A nanobody against a cyanobacterial phasin domain

A tyrosine stood out from one helix of the target, a phasin domain-containing protein from Cyanophyceae. Its ring offered a broad surface for packing, and its hydroxyl could form hydrogen bonds. The binder facing it was a nanobody of 119 residues.

The target sequence was: MEENSMPHEVAKERTQLAMEHARLAERHGMQLVERGKTLQQSASSQAAGQFIERQGELVQQHAKNAFELAKTAFESSGEAANQAYEASVEEHSKATEEYTKAIREFAELAQDHIEQSQARIKEVK

The starting nanobody was: EVQLQESGGGLVQAGGSLRLSCAASGRTDGIVLMGWFRQAPGKEREFVAEIIVDFGYTYYADSVKGRFTISRDNAKNTVYLQMNSLKPEDTAVYYCAALSLGESIEYYWGQGTQVTVSS

The predicted pose of the binder on its target:
């Protein structure tokens, strides 16, 4: 009946890993912002740079949220820890989605569509 | 500079399995995406699978979904392609690819490894 309890409560090791992953994601978001700003220094990549910068800001926001929720999970017990951990995972997933969009934009700047572009497949060297 | 080295190709009977590996070396800290393409004789090179570095999100071509799995060893700059339930149609040269965000945005390609699936 009860799937909760010790040891079902989210392990402190798992919540610490979530905090570490969130800090890495925040660093990636910061790098996207910097790369987006650099791209905006050229007229030919200004729009892509604005998009990438915005995606980097979103990655940072979700990563910061994920970190705080993972920390809350680490500092809590029982169902409160589980709920905070699950919320942290959801925020990290949102950071992943925004990061993916930025990576696809970089792929387009390299004039390759790694996903299913038949023209780009022909140009593989 | 990034260098990619594929391994694991070979001859296998239909229904069998193979695991391809691709090790990245050189300036690998900018790699954000790694993946696999293949080219059969007389056909154009086609996408097979890819993985986004550090986030682990994967994409697959429809023709390989459920049969192939891409994975990455986080401690190494190595990606794997586990190919199960192989069919003669999977016969091709398989190429590893990586997208790097160094000073310039560039794709790097391996030399390819032959996979032959006999009926």

Residues are numbered sequentially along each chain, not by an antibody convention. All structures and binding outcomes here came from computation, and none was measured.

At the start, the nanobody's CDR2 loop lay against that tyrosine, target Tyr99, and nearby His28, Thr96 and Thr100. CDR1 touched target Ile103, while CDR3 reached target Arg35, Phe106, Ala107 and Ala110. Every swap was made in the nanobody, on the best design so far, and judged against that design.

The first round put aspartate in place of Glu50 and threonine in place of Asp54, both in CDR2. Glu50 had no steady contact, while Asp54 packed on and hydrogen-bonded to target His28. The pair was predicted to boost binding. Asp50 formed a salt bridge with target Arg104, and Thr54 lay against His28 and Tyr99, hydrogen-bonding to the tyrosine. Either gain could have helped, and both swaps were carried forward.

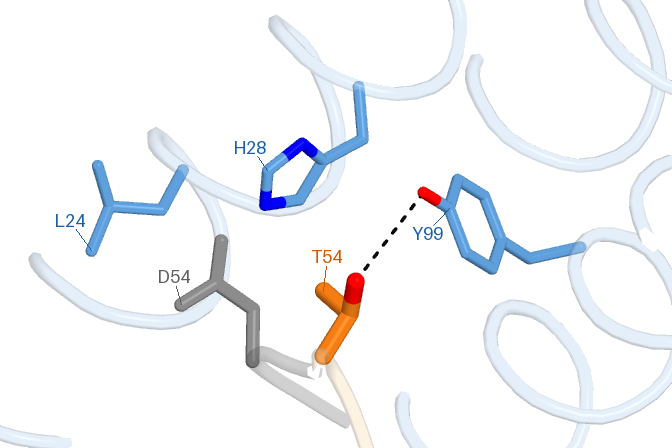
Threonine in place of Asp54 near target Leu24, His28 and Tyr99, with the old side chain gray, the new one orange and the target's residues blue. In every panel, a dashed line is a polar contact in that particular model; the discussion ignores those that don't recur across predictions.

Round two tried glutamine in place of Leu101, a CDR3 residue whose side chain rested on target Phe106 and whose backbone hydrogen-bonded to target Arg35. Computed binding fell sharply, and the variant had no reliable docked position. Glutamine has the same backbone groups, so the likelier cause was a polar amide where a hydrocarbon had covered the aromatic ring.

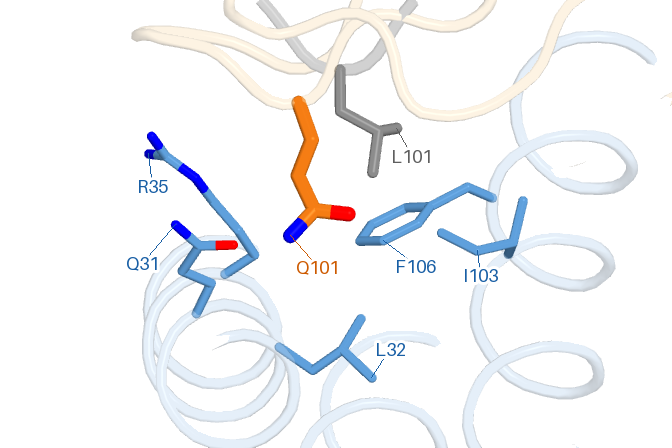
Glutamine in place of Leu101, with target Arg35, Ile103 and Phe106.

Round three combined alanine in place of Tyr59, in CDR2, with phenylalanine in place of Leu99, in CDR3. The tyrosine only grazed target Arg104, and the leucine sat against target Phe106 and Ala107. This design was predicted to bind more weakly. Ala59 still brushed Arg104, and Phe99 kept the leucine's partners while adding Ile103. The contacts did not explain the decline, which could have come from either swap.

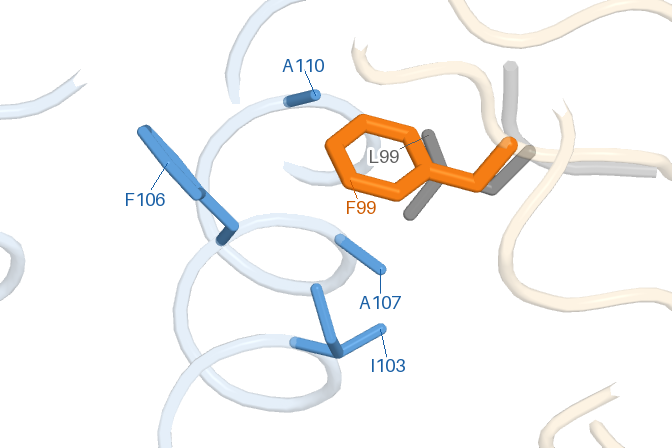
Phenylalanine in place of Leu99, with target Ile103, Phe106, Ala107 and Ala110.

The same two residues, with the same contacts, changed in round four: valine in place of Tyr59 and aspartate in place of Leu99. Predicted binding was much weaker, and the nanobody docked differently. Val59 now met target Gln31 and Arg35, while Asp99 hydrogen-bonded to target His28 and Tyr99. A carboxylate is costly to bury on a nonpolar patch and may have driven the move, though the valine could have contributed.

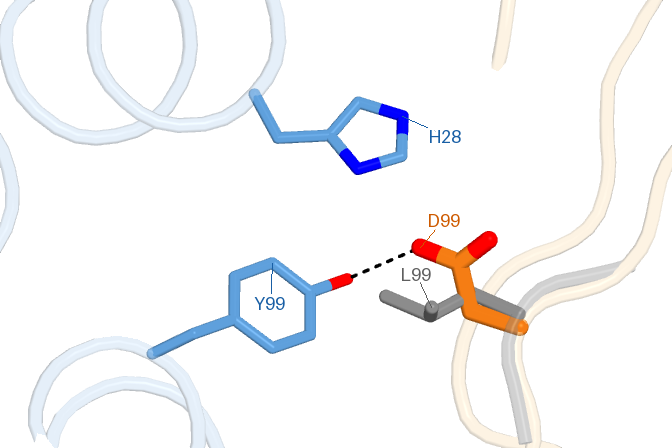
Aspartate in place of Leu99 near target His28 and Tyr99, with the old binder laid onto the new pose.

Round five put serine in place of Leu99, changing only the side chain that lay on target Phe106 and Ala107. The swap was predicted to diminish binding greatly, and no convincing complex emerged. Small and polar, serine probably left that patch uncovered.

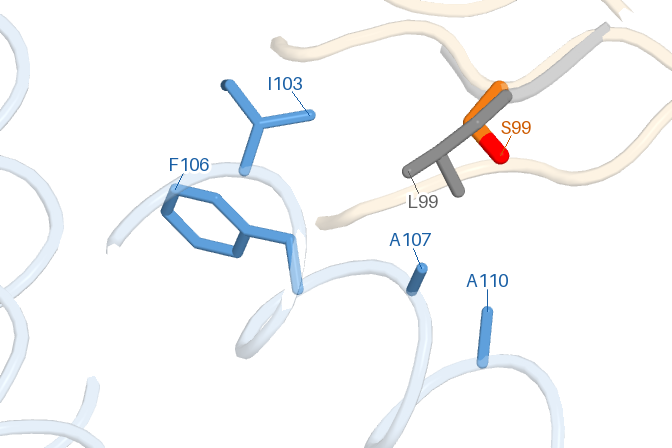
Serine in place of Leu99 near target Phe106 and Ala107, with the variant laid onto the earlier design's pose.

In round six, valine in place of Leu99 presented another hydrocarbon to target Phe106 and Ala107. Computed binding dropped steeply, again without a dependable pose. Nonpolar character alone was evidently not enough. Valine is shorter than leucine and branches closer to the backbone, so it may have lacked the necessary reach.

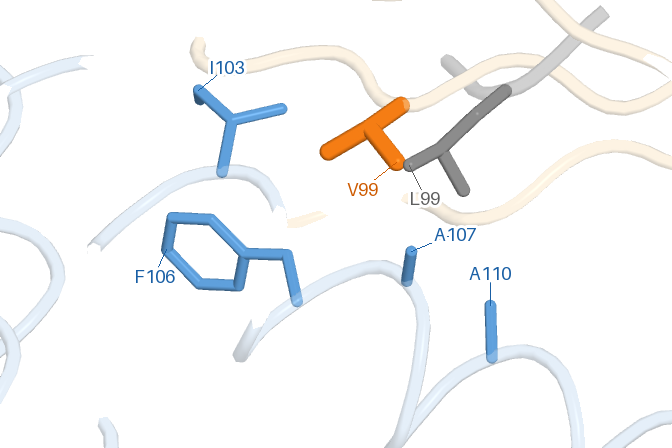
Valine in place of Leu99, with target Ile103, Phe106, Ala107 and Ala110.

Round seven brought methionine in place of Val32, in CDR1, and phenylalanine in place of Thr54. The valine touched target Ile103, and the threonine met target His28 and Tyr99, with a hydrogen bond to the latter. Predicted binding stayed about the same. Met32 remained on Ile103, while Phe54 gave up the hydrogen bond and spread across Leu24, Ala25, His28 and Tyr99. Wider packing may have offset the lost bond, but neither swap was kept.

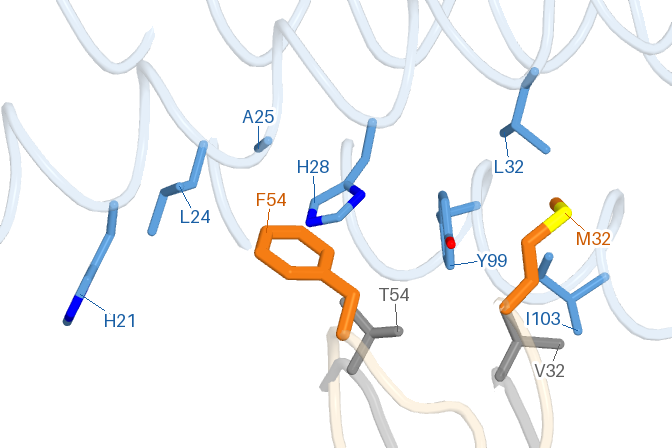
Phenylalanine in place of Thr54 and methionine in place of Val32, with target Leu24, Ala25, His28, Tyr99 and Ile103.

Round eight tested tryptophan in place of Ile52, the CDR2 residue nestled against target Tyr99 and Thr100. The variant was predicted to bind far more weakly and could not be placed with confidence. The large, rigid indole probably did not fit the space that isoleucine had filled against the helix.

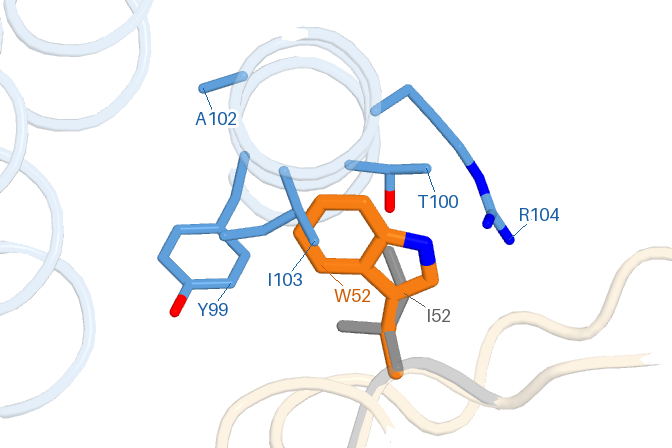
Tryptophan in place of Ile52 near target Tyr99, Thr100 and Ile103, with the variant laid onto the earlier design's pose.

Round nine used asparagine in place of Asp50 and methionine in place of Phe55, also in CDR2. The aspartate paired with target Arg104, and the phenylalanine lay among target His28, His92, Thr96 and Tyr99. Computed binding went down. Neutral Asn50 held no steady contact, and Met55 touched only Thr96 and Tyr99. Losing the charge pair or the ring's broad coverage could each have accounted for the result.

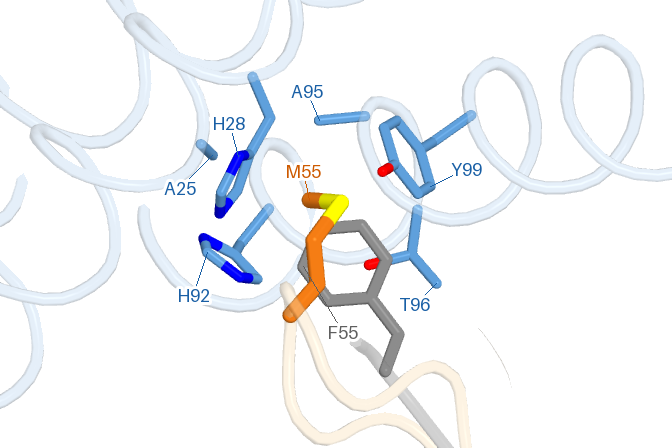
Methionine in place of Phe55, with target His28, His92, Thr96 and Tyr99.

Round ten placed histidine in place of Leu101, which met target Phe106 with its side chain and Arg35 with its backbone. Predicted binding suffered badly, and the docking was uncertain. Like glutamine, histidine brought polar atoms to the face of Phe106, suggesting that this position favored a nonpolar side chain.

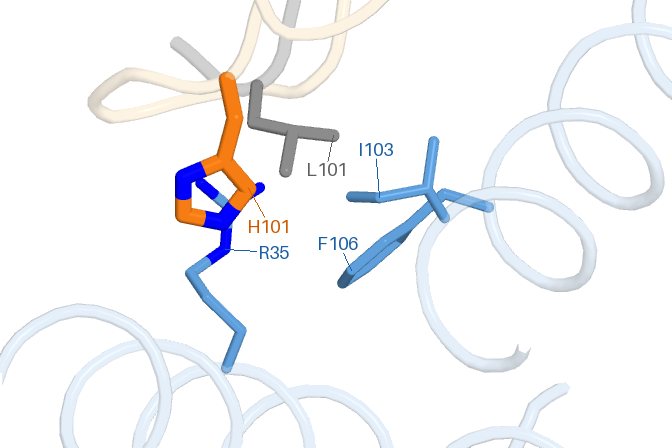
Histidine in place of Leu101 near target Arg35, Ile103 and Phe106, with the variant laid onto the earlier design's pose.

Round eleven paired glutamine in place of Thr58, a CDR2 residue with no steady contact, with methionine in place of Leu99, which covered target Phe106 and Ala107. Together they were predicted to diminish binding severely. Gln58 found no partner, and Met99 kept only Phe106. Elsewhere, the nanobody's Phe55 lost target His92, and its Leu101 lost the backbone bond to Arg35. Leucine's branched shape may have helped seat CDR3, although an indirect effect of Gln58 could not be excluded.

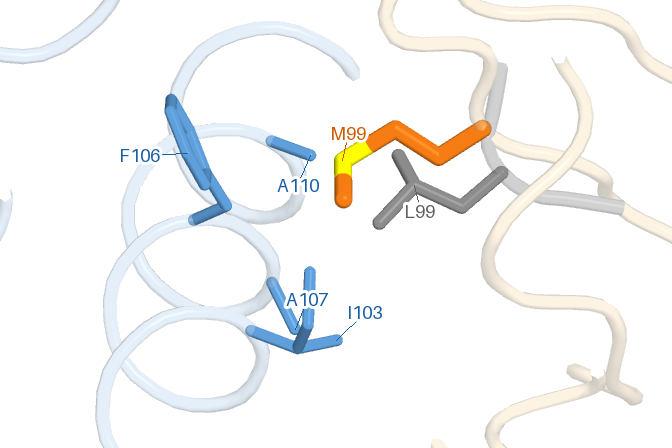
Methionine in place of Leu99, with target Ile103, Phe106, Ala107 and Ala110.

Round twelve introduced arginine in place of Ile52 and histidine in place of Tyr57, both in CDR2. The isoleucine packed on target Tyr99 and Thr100, and the tyrosine leaned on target Thr96 and hydrogen-bonded to it. Computed binding went down a long way, leaving no trustworthy pose. A long, charged side chain at the close-fitting position 52 was a plausible cause, but the histidine's share was unknown.

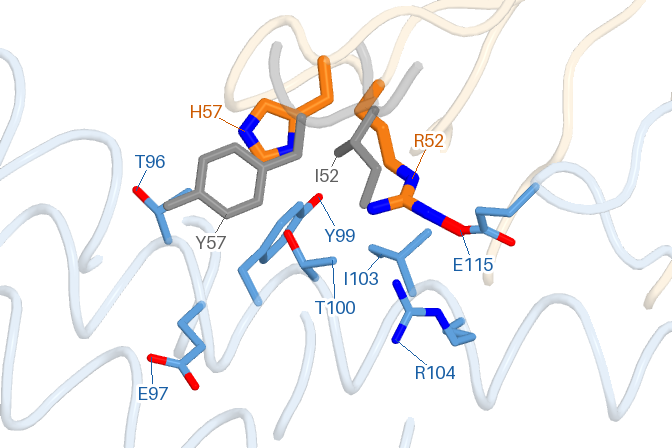
Arginine in place of Ile52 and histidine in place of Tyr57, with target Thr96, Tyr99, Thr100 and Arg104.

Round thirteen tried proline in place of Tyr57, removing the side chain that packed on and hydrogen-bonded to target Thr96. The design was predicted to bind more tightly. Pro57 still touched Thr96, without the hydrogen bond, so the contacts alone did not explain the gain. Proline restricts the backbone and may have steadied CDR2 in a suitable shape. This became the best design so far.

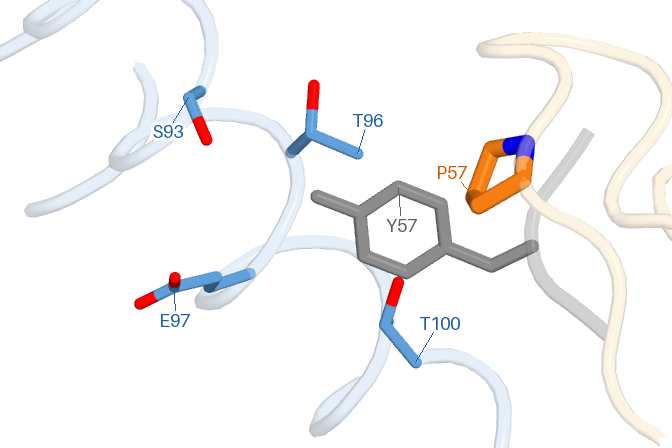
Proline in place of Tyr57, with target Ser93, Thr96, Glu97 and Thr100.

Round fourteen restored aspartate in place of Thr54, which lay against target His28 and Tyr99 and hydrogen-bonded to the tyrosine. Computed binding was essentially unchanged. Asp54 touched Leu24 and hydrogen-bonded to His28, while the nanobody's Leu101 lost its backbone bond to Arg35. Position 54 seemed able to trade one set of partners for another. The threonine stayed.

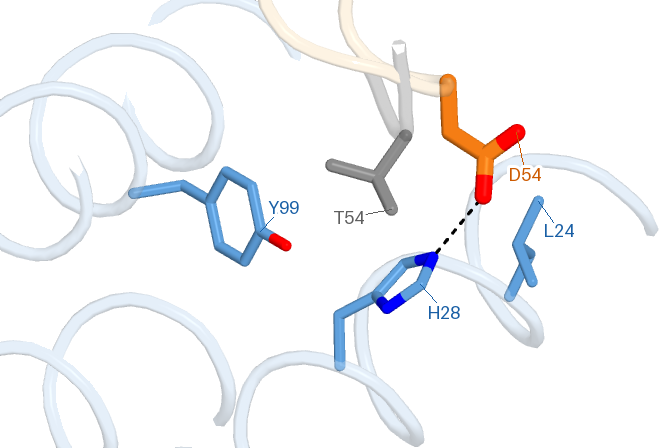
Aspartate in place of Thr54, with target Leu24, His28 and Tyr99.

Round fifteen put glutamate in place of Asp50, the partner of target Arg104, and phenylalanine in place of Tyr107, a CDR3 residue resting on target Ala107, Ala110 and Gln111. Predicted binding held about level. Glu50 maintained the salt bridge, something it had not formed in the starting design, and Phe107 kept the alanines while exchanging Gln111 for Ile114. Both swaps probably preserved the chemistry that mattered, and neither was adopted.

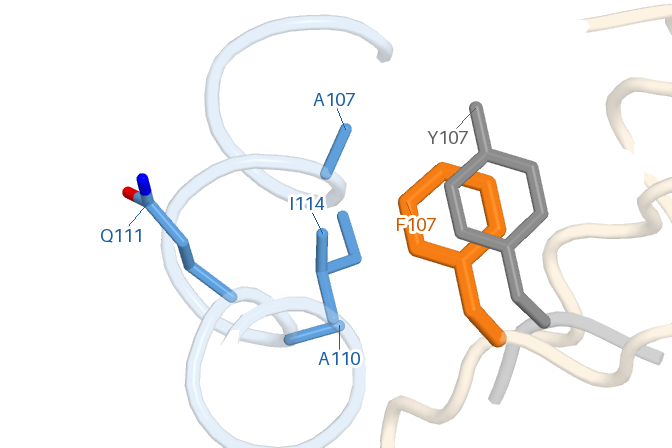
Phenylalanine in place of Tyr107, with target Ala107, Ala110, Gln111 and Ile114.

Round sixteen tested glycine in place of Leu33, a CDR1 residue in contact with target Ile103. The variant was predicted to bind much more weakly, with no well-defined pose. Glycine removed the nonpolar contact and may also have loosened the loop.

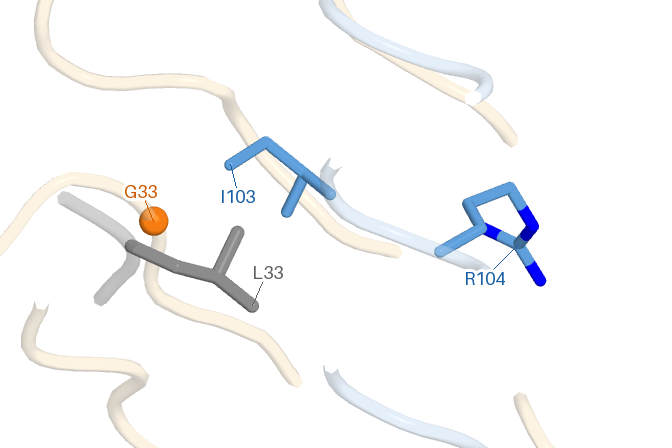
Glycine in place of Leu33, with target Ile103 and Arg104.

Round seventeen combined phenylalanine in place of Tyr59, which by then packed on target Thr100 and Arg104, with arginine in place of Tyr107, which lay on target Ala107, Ala110 and Gln111. Computed binding went up. Phe59 kept the tyrosine's contacts. Arg107 formed a salt bridge with target Asp112, hydrogen-bonded to the backbone of Ala107 and packed on Ala110, while its own backbone paired with those of Gln111 and His113. The nanobody's Ile105 also gained target Leu109. This polar network was a plausible source of the gain, though neither swap was tested alone. Both were kept.

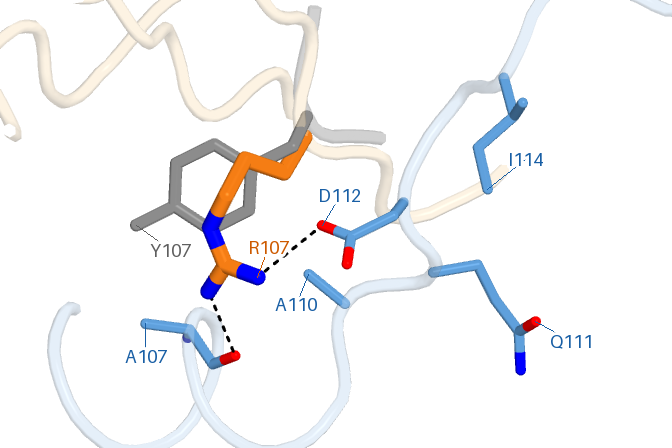
Arginine in place of Tyr107, with target Ala107, Ala110, Gln111 and Asp112.

That design was the best overall, carrying Asp50, Thr54, Pro57, Phe59 and Arg107. It had a confidently modelled interface and was predicted to bind far more tightly than the starting nanobody.

Its sequence was: EVQLQESGGGLVQAGGSLRLSCAASGRTDGIVLMGWFRQAPGKEREFVADIIVTFGPTFYADSVKGRFTISRDNAKNTVYLQMNSLKPEDTAVYYCAALSLGESIERYWGQGTQVTVSS

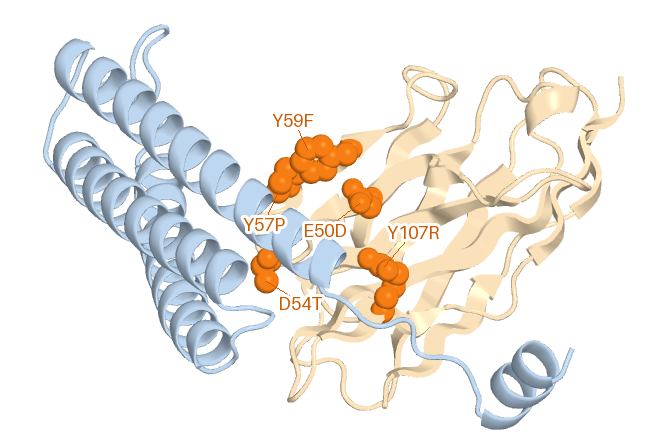
The whole final complex, with the target pale blue, the binder pale orange and the side chains that differ from the start as orange spheres.

The predictions favored a closely fitted nonpolar core along the target's helix. In the nanobody, that meant Leu99 and Leu101 against target Phe106, Leu33 against Ile103, and compact Ile52 against Tyr99 and Thr100. The ring of Phe55 covered target His28, Thr96 and Tyr99, and proline suited position 57 beside Thr96. Position 54 was more permissive, accommodating threonine, aspartate or, alongside another swap, phenylalanine.

Around that core, the favored design matched the target's charges, with an acid at nanobody position 50 for target Arg104 and an arginine at 107 for target Asp112. It also had an aromatic ring at 59 over target Thr100 and Arg104, and CDR3 backbone bonds to target Arg35 and the loop from Gln111 to His113. These features were not all tested separately. The predictions argued most clearly against polar side chains at nanobody positions 99 and 101, shortening Leu99, stripping the side chain from Leu33 and adding bulk at 52.